Interviewer: Which surface does this nanobody cover on its target, a START-like domain-containing protein from Bacteroidota?

The target sequence: MPDSKFLYIANFRNDTNQAMTEEKIKYELEFPVKASPHMLFPFLSTPSGLSEWFCDDVNSRGEKYTFIWDGDERVAYMVGKKTEKYIRFRWEEDHEEDNKYYFEFKIVVDELTNDTALMVTDHSDEDEVEEDKLLWESQIHELFHTIGA

The starting nanobody: DVQLVESGGGLVQPGGSLRLSCAASGFTISDYALGWFRQAPGKEREFIGAISRKGDNTYYAVSEKGRFTISRDNSKNTLYLQMNSLRPEDTAVYYCAAGLTRLKMSNEFRYNYWGQGTLVTVSS

Co-folded model of the target and the binder:
């Protein structure tokens, strides 16, 4: 007399000769904000603006941005930008490997209500996604506090 | 055995001054960024100020500029907060914190170690 029943699907792992590599997870966060794209964009795109909330200091030369947290440096390259719409960065290690991972700030405005949202896209290892979302939430909270929104 | 312990809190009159201390044990404060935060009842914890790992930079919340001074004494492994011109709205539990997470110095998630807090009451 069966007490339970389950469908077991045996997933035989394909034995290919390739090393298995775990890819990063892409995710997007939405942050409603009471600020115009004109007000918001410099804080997302300029060294002086980013240093008000994202890190302690930023230096840039061309597309190369050096972000600094109490002397700890991390380099990213700006790989796409449209004024008052979006800016996309790729961390140096991803840029040098020309892989598909980036982080991006995008401003979306509802044409009927003029409601604005800041969209953050990032890529993280699967086991870091939830922590990285919390870190983004804390950083965007700092941004909104900085600009009075 | 890593600890941060605040002291020096208490009752003070409006317009008065108070100096808080934060003694660290189990680690060397010069290896970390150090910050002061406070939390009033029913409010979110807010940043007061921080001092850099090397001790060459200090950071203050805009609302607290000119009234509060952060300093440290590495020989005593101790962080300080001097508070002047105190107001009733400064009433809160005051926390010291230390950390290295790659976040702006004002972001509370930068800090991995926290004291238990010391109560400051500003009242006539």
């Amino acid at each position: 007399m069966p007490d339970s029943k389950f469908l077991y699907i045996a997933n035989f792992r394909n034995d290919t000769n390739q090393a298995m590599t775990e890819e990063k997870i892409k995710y997007e966060l939405e942050f409603p904000v009471k600020a115009s794209p004109h007000m918001l964009f410099p804080f997302l795109s300029t060294p002086s603006g980013l240093s008000e909330w994202f890190c302690d200091d930023v230096n840039s030369r061309g597309e190369k941005y050096t972000f600094i947290w109490d002397g700890d440096e991390r380099v990213a390259y700006m790989v796409g930008k449209k004024t008052e719409k979006y800016i996309r960065f790729r961390w140096e290690e991803d840029h040098e490997e020309d892989n598909k991972y980036y982080f991006e700030f995008k401003i979306v405005v509802d044409e009927l209500t003029n409601d604005t949202a800041l969209m953050v896209t990032d890529h993280s290892d699967e086991d870091e996604v939830e922590e990285d979302k919390l870190l983004w939430e804390s950083q965007i909270h700092e941004l909104f506090h900085t600009i009075g929104a | 055995d890593v600890q941060l312990v605040e002291s020096g809190g208490g009752l003070v009159q409006p317009g008065g001054s108070l100096r808080l201390s934060c003694a660290a044990s189990g680690f060397t404060i010069s290896d970390y960024a150090l910050g002061w935060f406070r939390q009033a009842p029913g409010k979110e914890r807010e940043f007061i100020g921080a001092i850099s790992r090397k001790g060459d930079n200090t950071y203050y919340a805009v609302s607290e500029k000119g009234r509060f001074t952060i300093s440290r004494d590495n020989s005593k492994n101790t962080l300080y907060l001097q508070m002047n011109s105190l107001r009733p709205e400064d009433t809160a539990v005051y926390y010291c914190a230390a950390g290295l997470t790659r976040l702006k110095m004002s972001n509370e998630f930068r800090y991995n170690y926290w004291g238990q807090g010391t109560l400051v009451t500003v009242s006539s």

Designer: A patch of helices, strands and loops that mixes acidic and aromatic side chains. All structures and binding effects here are computed, and only experiments could confirm them. Numbering runs sequentially along each chain, without an antibody scheme.

Interviewer: Each variant alters the parent, the best nanobody so far. What does lysine 104 to asparagine do?

Designer: Lys104, in the CDR3 loop, hydrogen-bonds to the backbone of target Ser51 and lies against Glu52, Trp53 and Cys55. Predicted affinity falls sharply. No reliable binding pose emerges; asparagine is probably too short for those contacts.

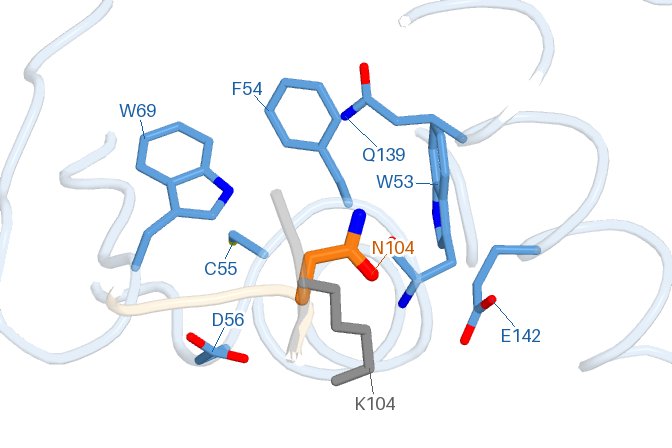
Lysine 104 to asparagine, overlaid on the parent's pose, with the old side chain gray, the new orange, and target residues including Trp53 and Cys55 blue. The close-ups each come from a single predicted structure, whose polar contacts are dashed; the text counts only contacts that most of the models share.

Interviewer: And leucine 103 to arginine?

Designer: Leu103, in CDR3, rests on target Gln139. The calculation strongly disfavors the substitution. The variant's placement is uncertain, but a long, charged side chain may fit poorly here.

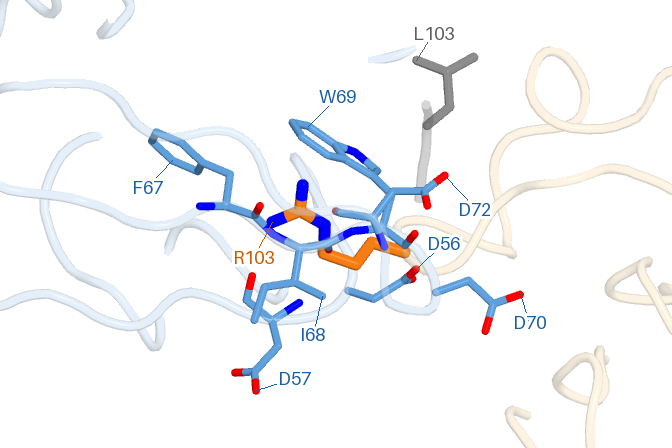
Leucine 103 to arginine on the parent's pose, with target Asp56, Trp69 and Asp70.

Interviewer: What about methionine 105 to isoleucine?

Designer: This CDR3 methionine touches target Asp56 and Asp70, and its backbone hydrogen-bonds to Asp56. The variant is less likely to bind, by the model. It has no dependable pose; branched isoleucine may lack the flexibility needed.

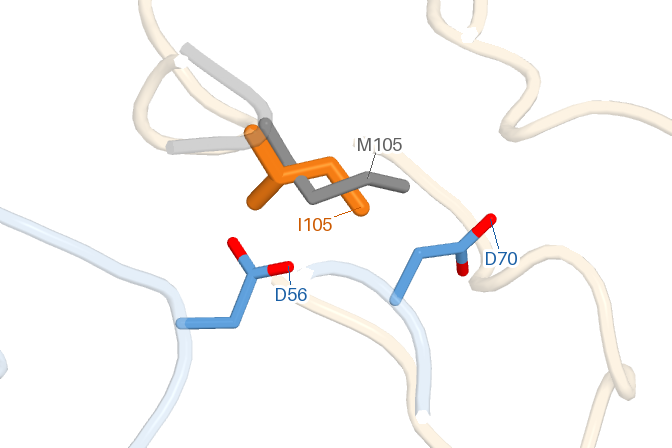
Methionine 105 to isoleucine, with target Asp56 and Asp70.

Interviewer: Arginine 102 to serine?

Designer: Arg102, in CDR3, meets target Trp69 through packing and a backbone hydrogen bond, but sits near the target's like-charged Arg74. Predicted affinity drops steeply. The pose is unresolved, though losing the packing plausibly outweighs any relief from repulsion.

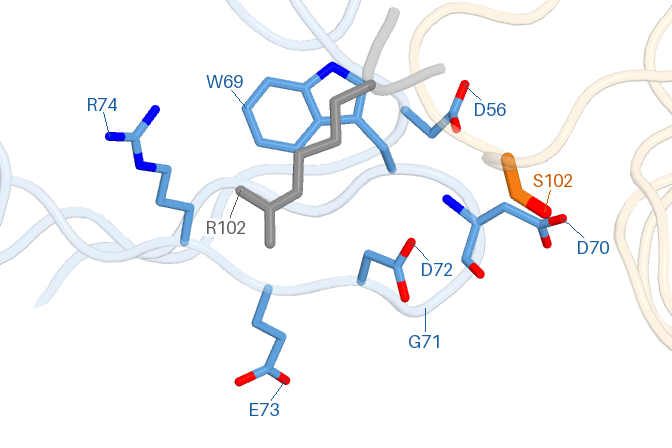
Arginine 102 to serine on the parent's pose, with target Trp69, Asp72 and Arg74.

Interviewer: How does arginine 110 to leucine fare?

Designer: Arg110, also in CDR3, forms a salt bridge with target Asp70. The model finds binding far less likely. It cannot place the variant confidently, perhaps because leucine offers this acidic patch no opposite charge.

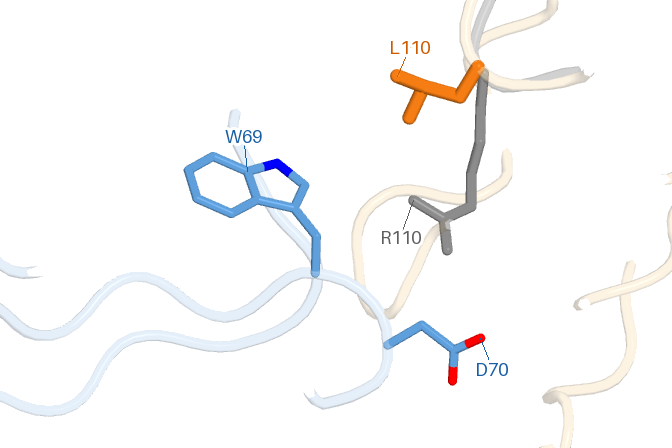
Arginine 110 to leucine on the parent's pose, with target Trp69 and Asp70.

Interviewer: In CDR2, what about arginine 53 to phenylalanine?

Designer: Arg53 hydrogen-bonds to the backbone of target Asp70, and its own backbone bonds to that residue too. The calculation disfavors this variant. Its contacts are uncertain, but phenylalanine's inability to donate a side-chain hydrogen bond is a likely cost.

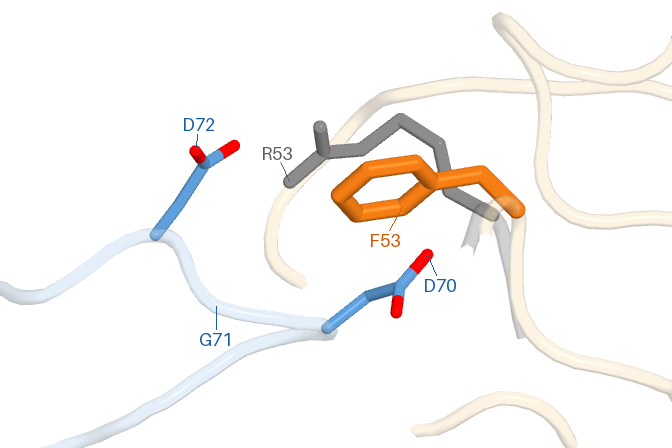
Arginine 53 to phenylalanine on the parent's pose, with target Asp70, Gly71 and Asp72.

Interviewer: And threonine 101 to methionine?

Designer: Thr101, in CDR3, has no persistent contact with the target. Predicted affinity rises sharply, and this variant becomes the parent. Met101 nestles against target Lys5, Phe6 and Leu135. Elsewhere, binder Asp31 meets target Ile9, binder Arg53 hydrogen-bonds to the backbone of target Tyr8, and binder Leu100 pairs backbones with target Leu7. The longer, nonpolar side chain seems to fill a gap and steady the target's N-terminal loop against the nanobody.

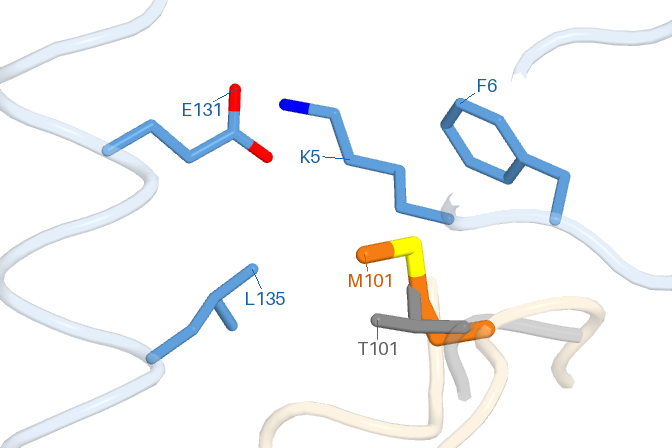
Threonine 101 to methionine, the earlier binder overlaid on the new pose, with target Lys5, Phe6 and Leu135.

Interviewer: What does asparagine 112 to glutamine do?

Designer: Asn112, in CDR3, only grazes target Phe6. Against the Met101 parent, predicted affinity falls. Gln112 finds no lasting contact, and binder Arg53 loses its bond to target Tyr8. The extra length may shift the loop, though the local contacts explain little.

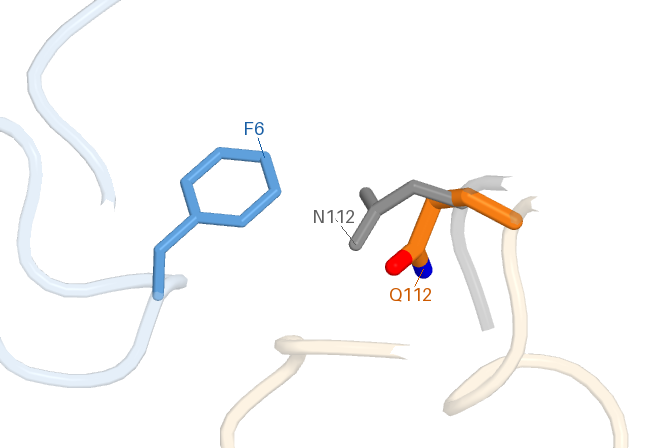
Asparagine 112 to glutamine, with target Phe6.

Interviewer: Arginine 102 to glutamine?

Designer: In this parent, Arg102 hydrogen-bonds to the target backbone at Ser4, Lys5 and Phe6, lies against residues including Leu7 and Trp69, and forms a salt bridge with Asp72. The substitution is heavily disfavored by the calculation. No trustworthy pose results. Like serine, glutamine lacks arginine's charge and reach, and both probably matter.

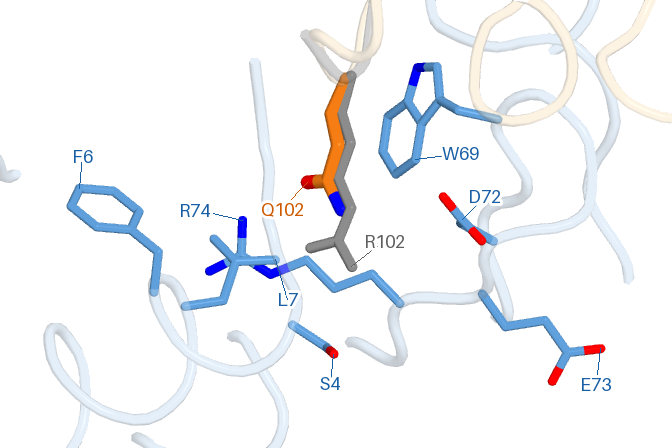
Arginine 102 to glutamine, with target Ser4, Phe6, Trp69 and Asp72.

Interviewer: In CDR1, how about alanine 33 to lysine?

Designer: Ala33 just brushes target Asp70. The variant is much less likely to bind, by the model. Its pose is unsettled; despite the attractive charge, lysine may be too long for the space.

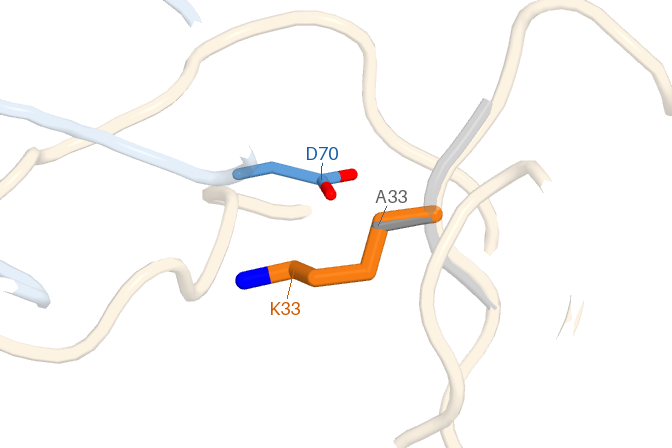
Alanine 33 to lysine on the parent's pose, with target Asp70.

Interviewer: Phenylalanine 109 to tyrosine?

Designer: Phe109, in CDR3, leans on Leu135 and Ser138 of a target helix. Predicted affinity declines. Tyr109 keeps only Ser138, while binder Asp31 loses target Ile9 and binder Arg53 loses its bond to target Tyr8. The added hydroxyl may nudge the ring out of place.

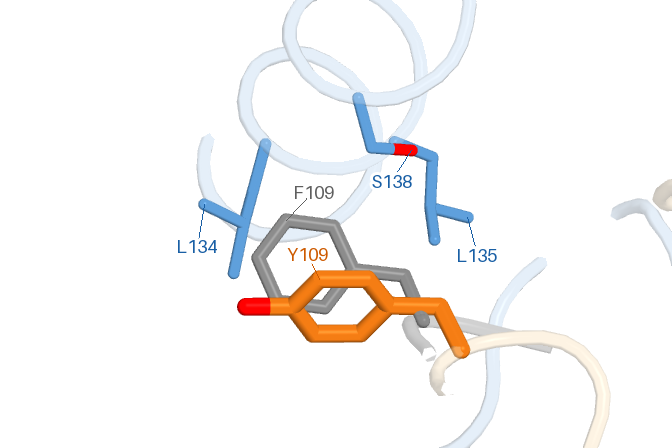
Phenylalanine 109 to tyrosine, with target Leu134, Leu135 and Ser138.

Interviewer: What about methionine 101 to tyrosine?

Designer: Met101 sits against target Lys5, Phe6 and Leu135. The calculation strongly disfavors the change. Tyr101 keeps Leu135, trades Lys5 and Phe6 for Ile9, and hydrogen-bonds to target Glu131. Binder Met105 gains packing against target Asp56, but binder Asp31 loses Ile9, and binder Arg53 loses its bonds to the target backbone at Tyr8 and Asp70. A rigid ring apparently disrupts more than its new contacts repay.

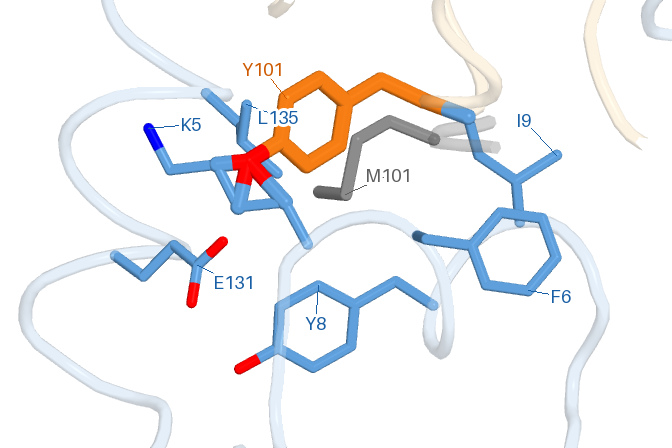
Methionine 101 to tyrosine, with target Lys5, Phe6, Ile9, Glu131 and Leu135.

Interviewer: And phenylalanine 109 to asparagine?

Designer: The parent's ring covers target Leu135 and Ser138. By the model, binding becomes less likely. Asn109 touches Ser138 and hydrogen-bonds to it, but leaves Leu135, suggesting that a polar bond does not replace the nonpolar surface.

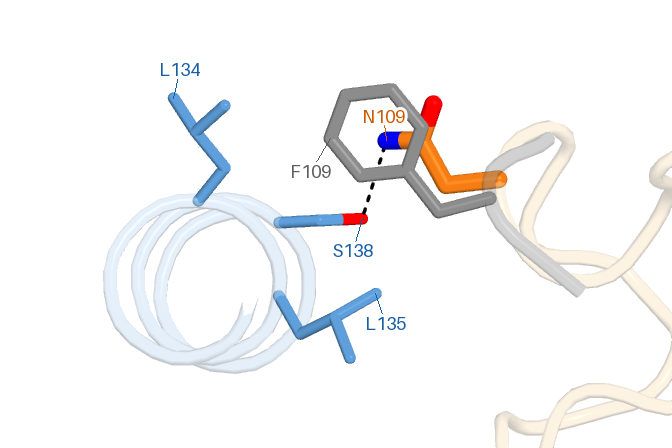
Phenylalanine 109 to asparagine, with target Leu134, Leu135 and Ser138.

Interviewer: How does arginine 53 to asparagine fare?

Designer: Arg53 now lies along target Leu7 and Asp70, bonds to the backbones of Tyr8 and Asp70, and pairs with Asp70's charge. Predicted affinity falls a long way. There is no convincing pose; short, neutral asparagine presumably cannot link both target loops.

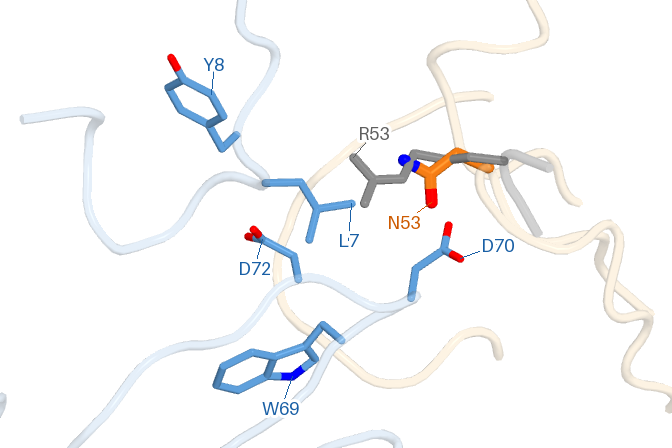
Arginine 53 to asparagine on the parent's pose, with target Leu7, Tyr8 and Asp70.

Interviewer: Alanine 33 to valine?

Designer: Ala33 has only its glancing contact with target Asp70. The calculation favors this variant, which becomes the parent. Val33 sits against Asp70, while binder Arg102 stops packing against target Arg74. Valine probably fills a small space that cannot hold lysine.

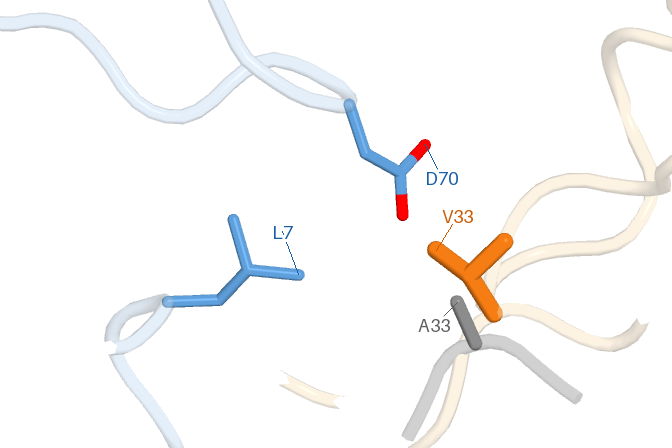
Alanine 33 to valine, with target Leu7 and Asp70.

Interviewer: Which variant ranks highest overall?

Designer: The one combining threonine 101 to methionine with alanine 33 to valine. By the model, it is far more likely to bind than the start, and its interface is confidently predicted.

Its sequence: DVQLVESGGGLVQPGGSLRLSCAASGFTISDYVLGWFRQAPGKEREFIGAISRKGDNTYYAVSEKGRFTISRDNSKNTLYLQMNSLRPEDTAVYYCAAGLMRLKMSNEFRYNYWGQGTLVTVSS

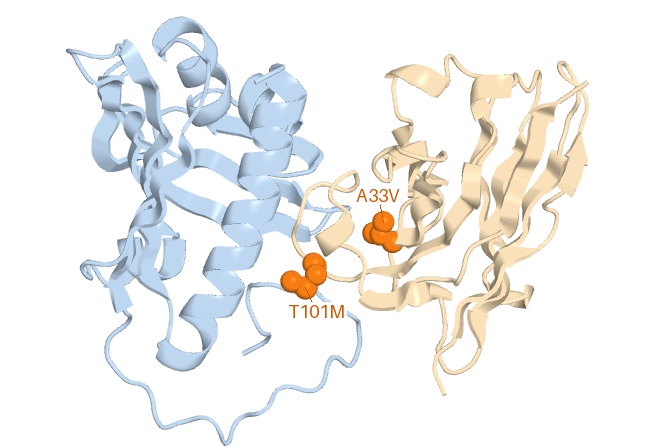
The whole complex, target pale blue and binder pale orange, with binder Val33 and Met101 as orange spheres.

Interviewer: What does this target want from a binder?

Designer: The predictions favor long, positive side chains at particular binder positions: Arg53 by target Asp70, Arg102 by Trp69 and Asp72, Lys104 by Glu52 and Trp53, and Arg110, whose target partner is Asp70 initially and Asp56 in the top design.

They also favor nonpolar side chains of suitable shape on the binder: flexible Met101 between the target's N-terminal loop and Leu135, compact Val33 against Asp70, Met105 across Asp56 and Asp70, and Leu103 and Phe109 along the helix bearing Ser138 and Gln139.

They argue against replacing those basic residues with shorter, neutral ones, or adding long, charged residues at 33 or 103 merely because the surface is acidic. They likewise disfavor tyrosine at 101, isoleucine at 105, more polar side chains at 109 and glutamine at 112.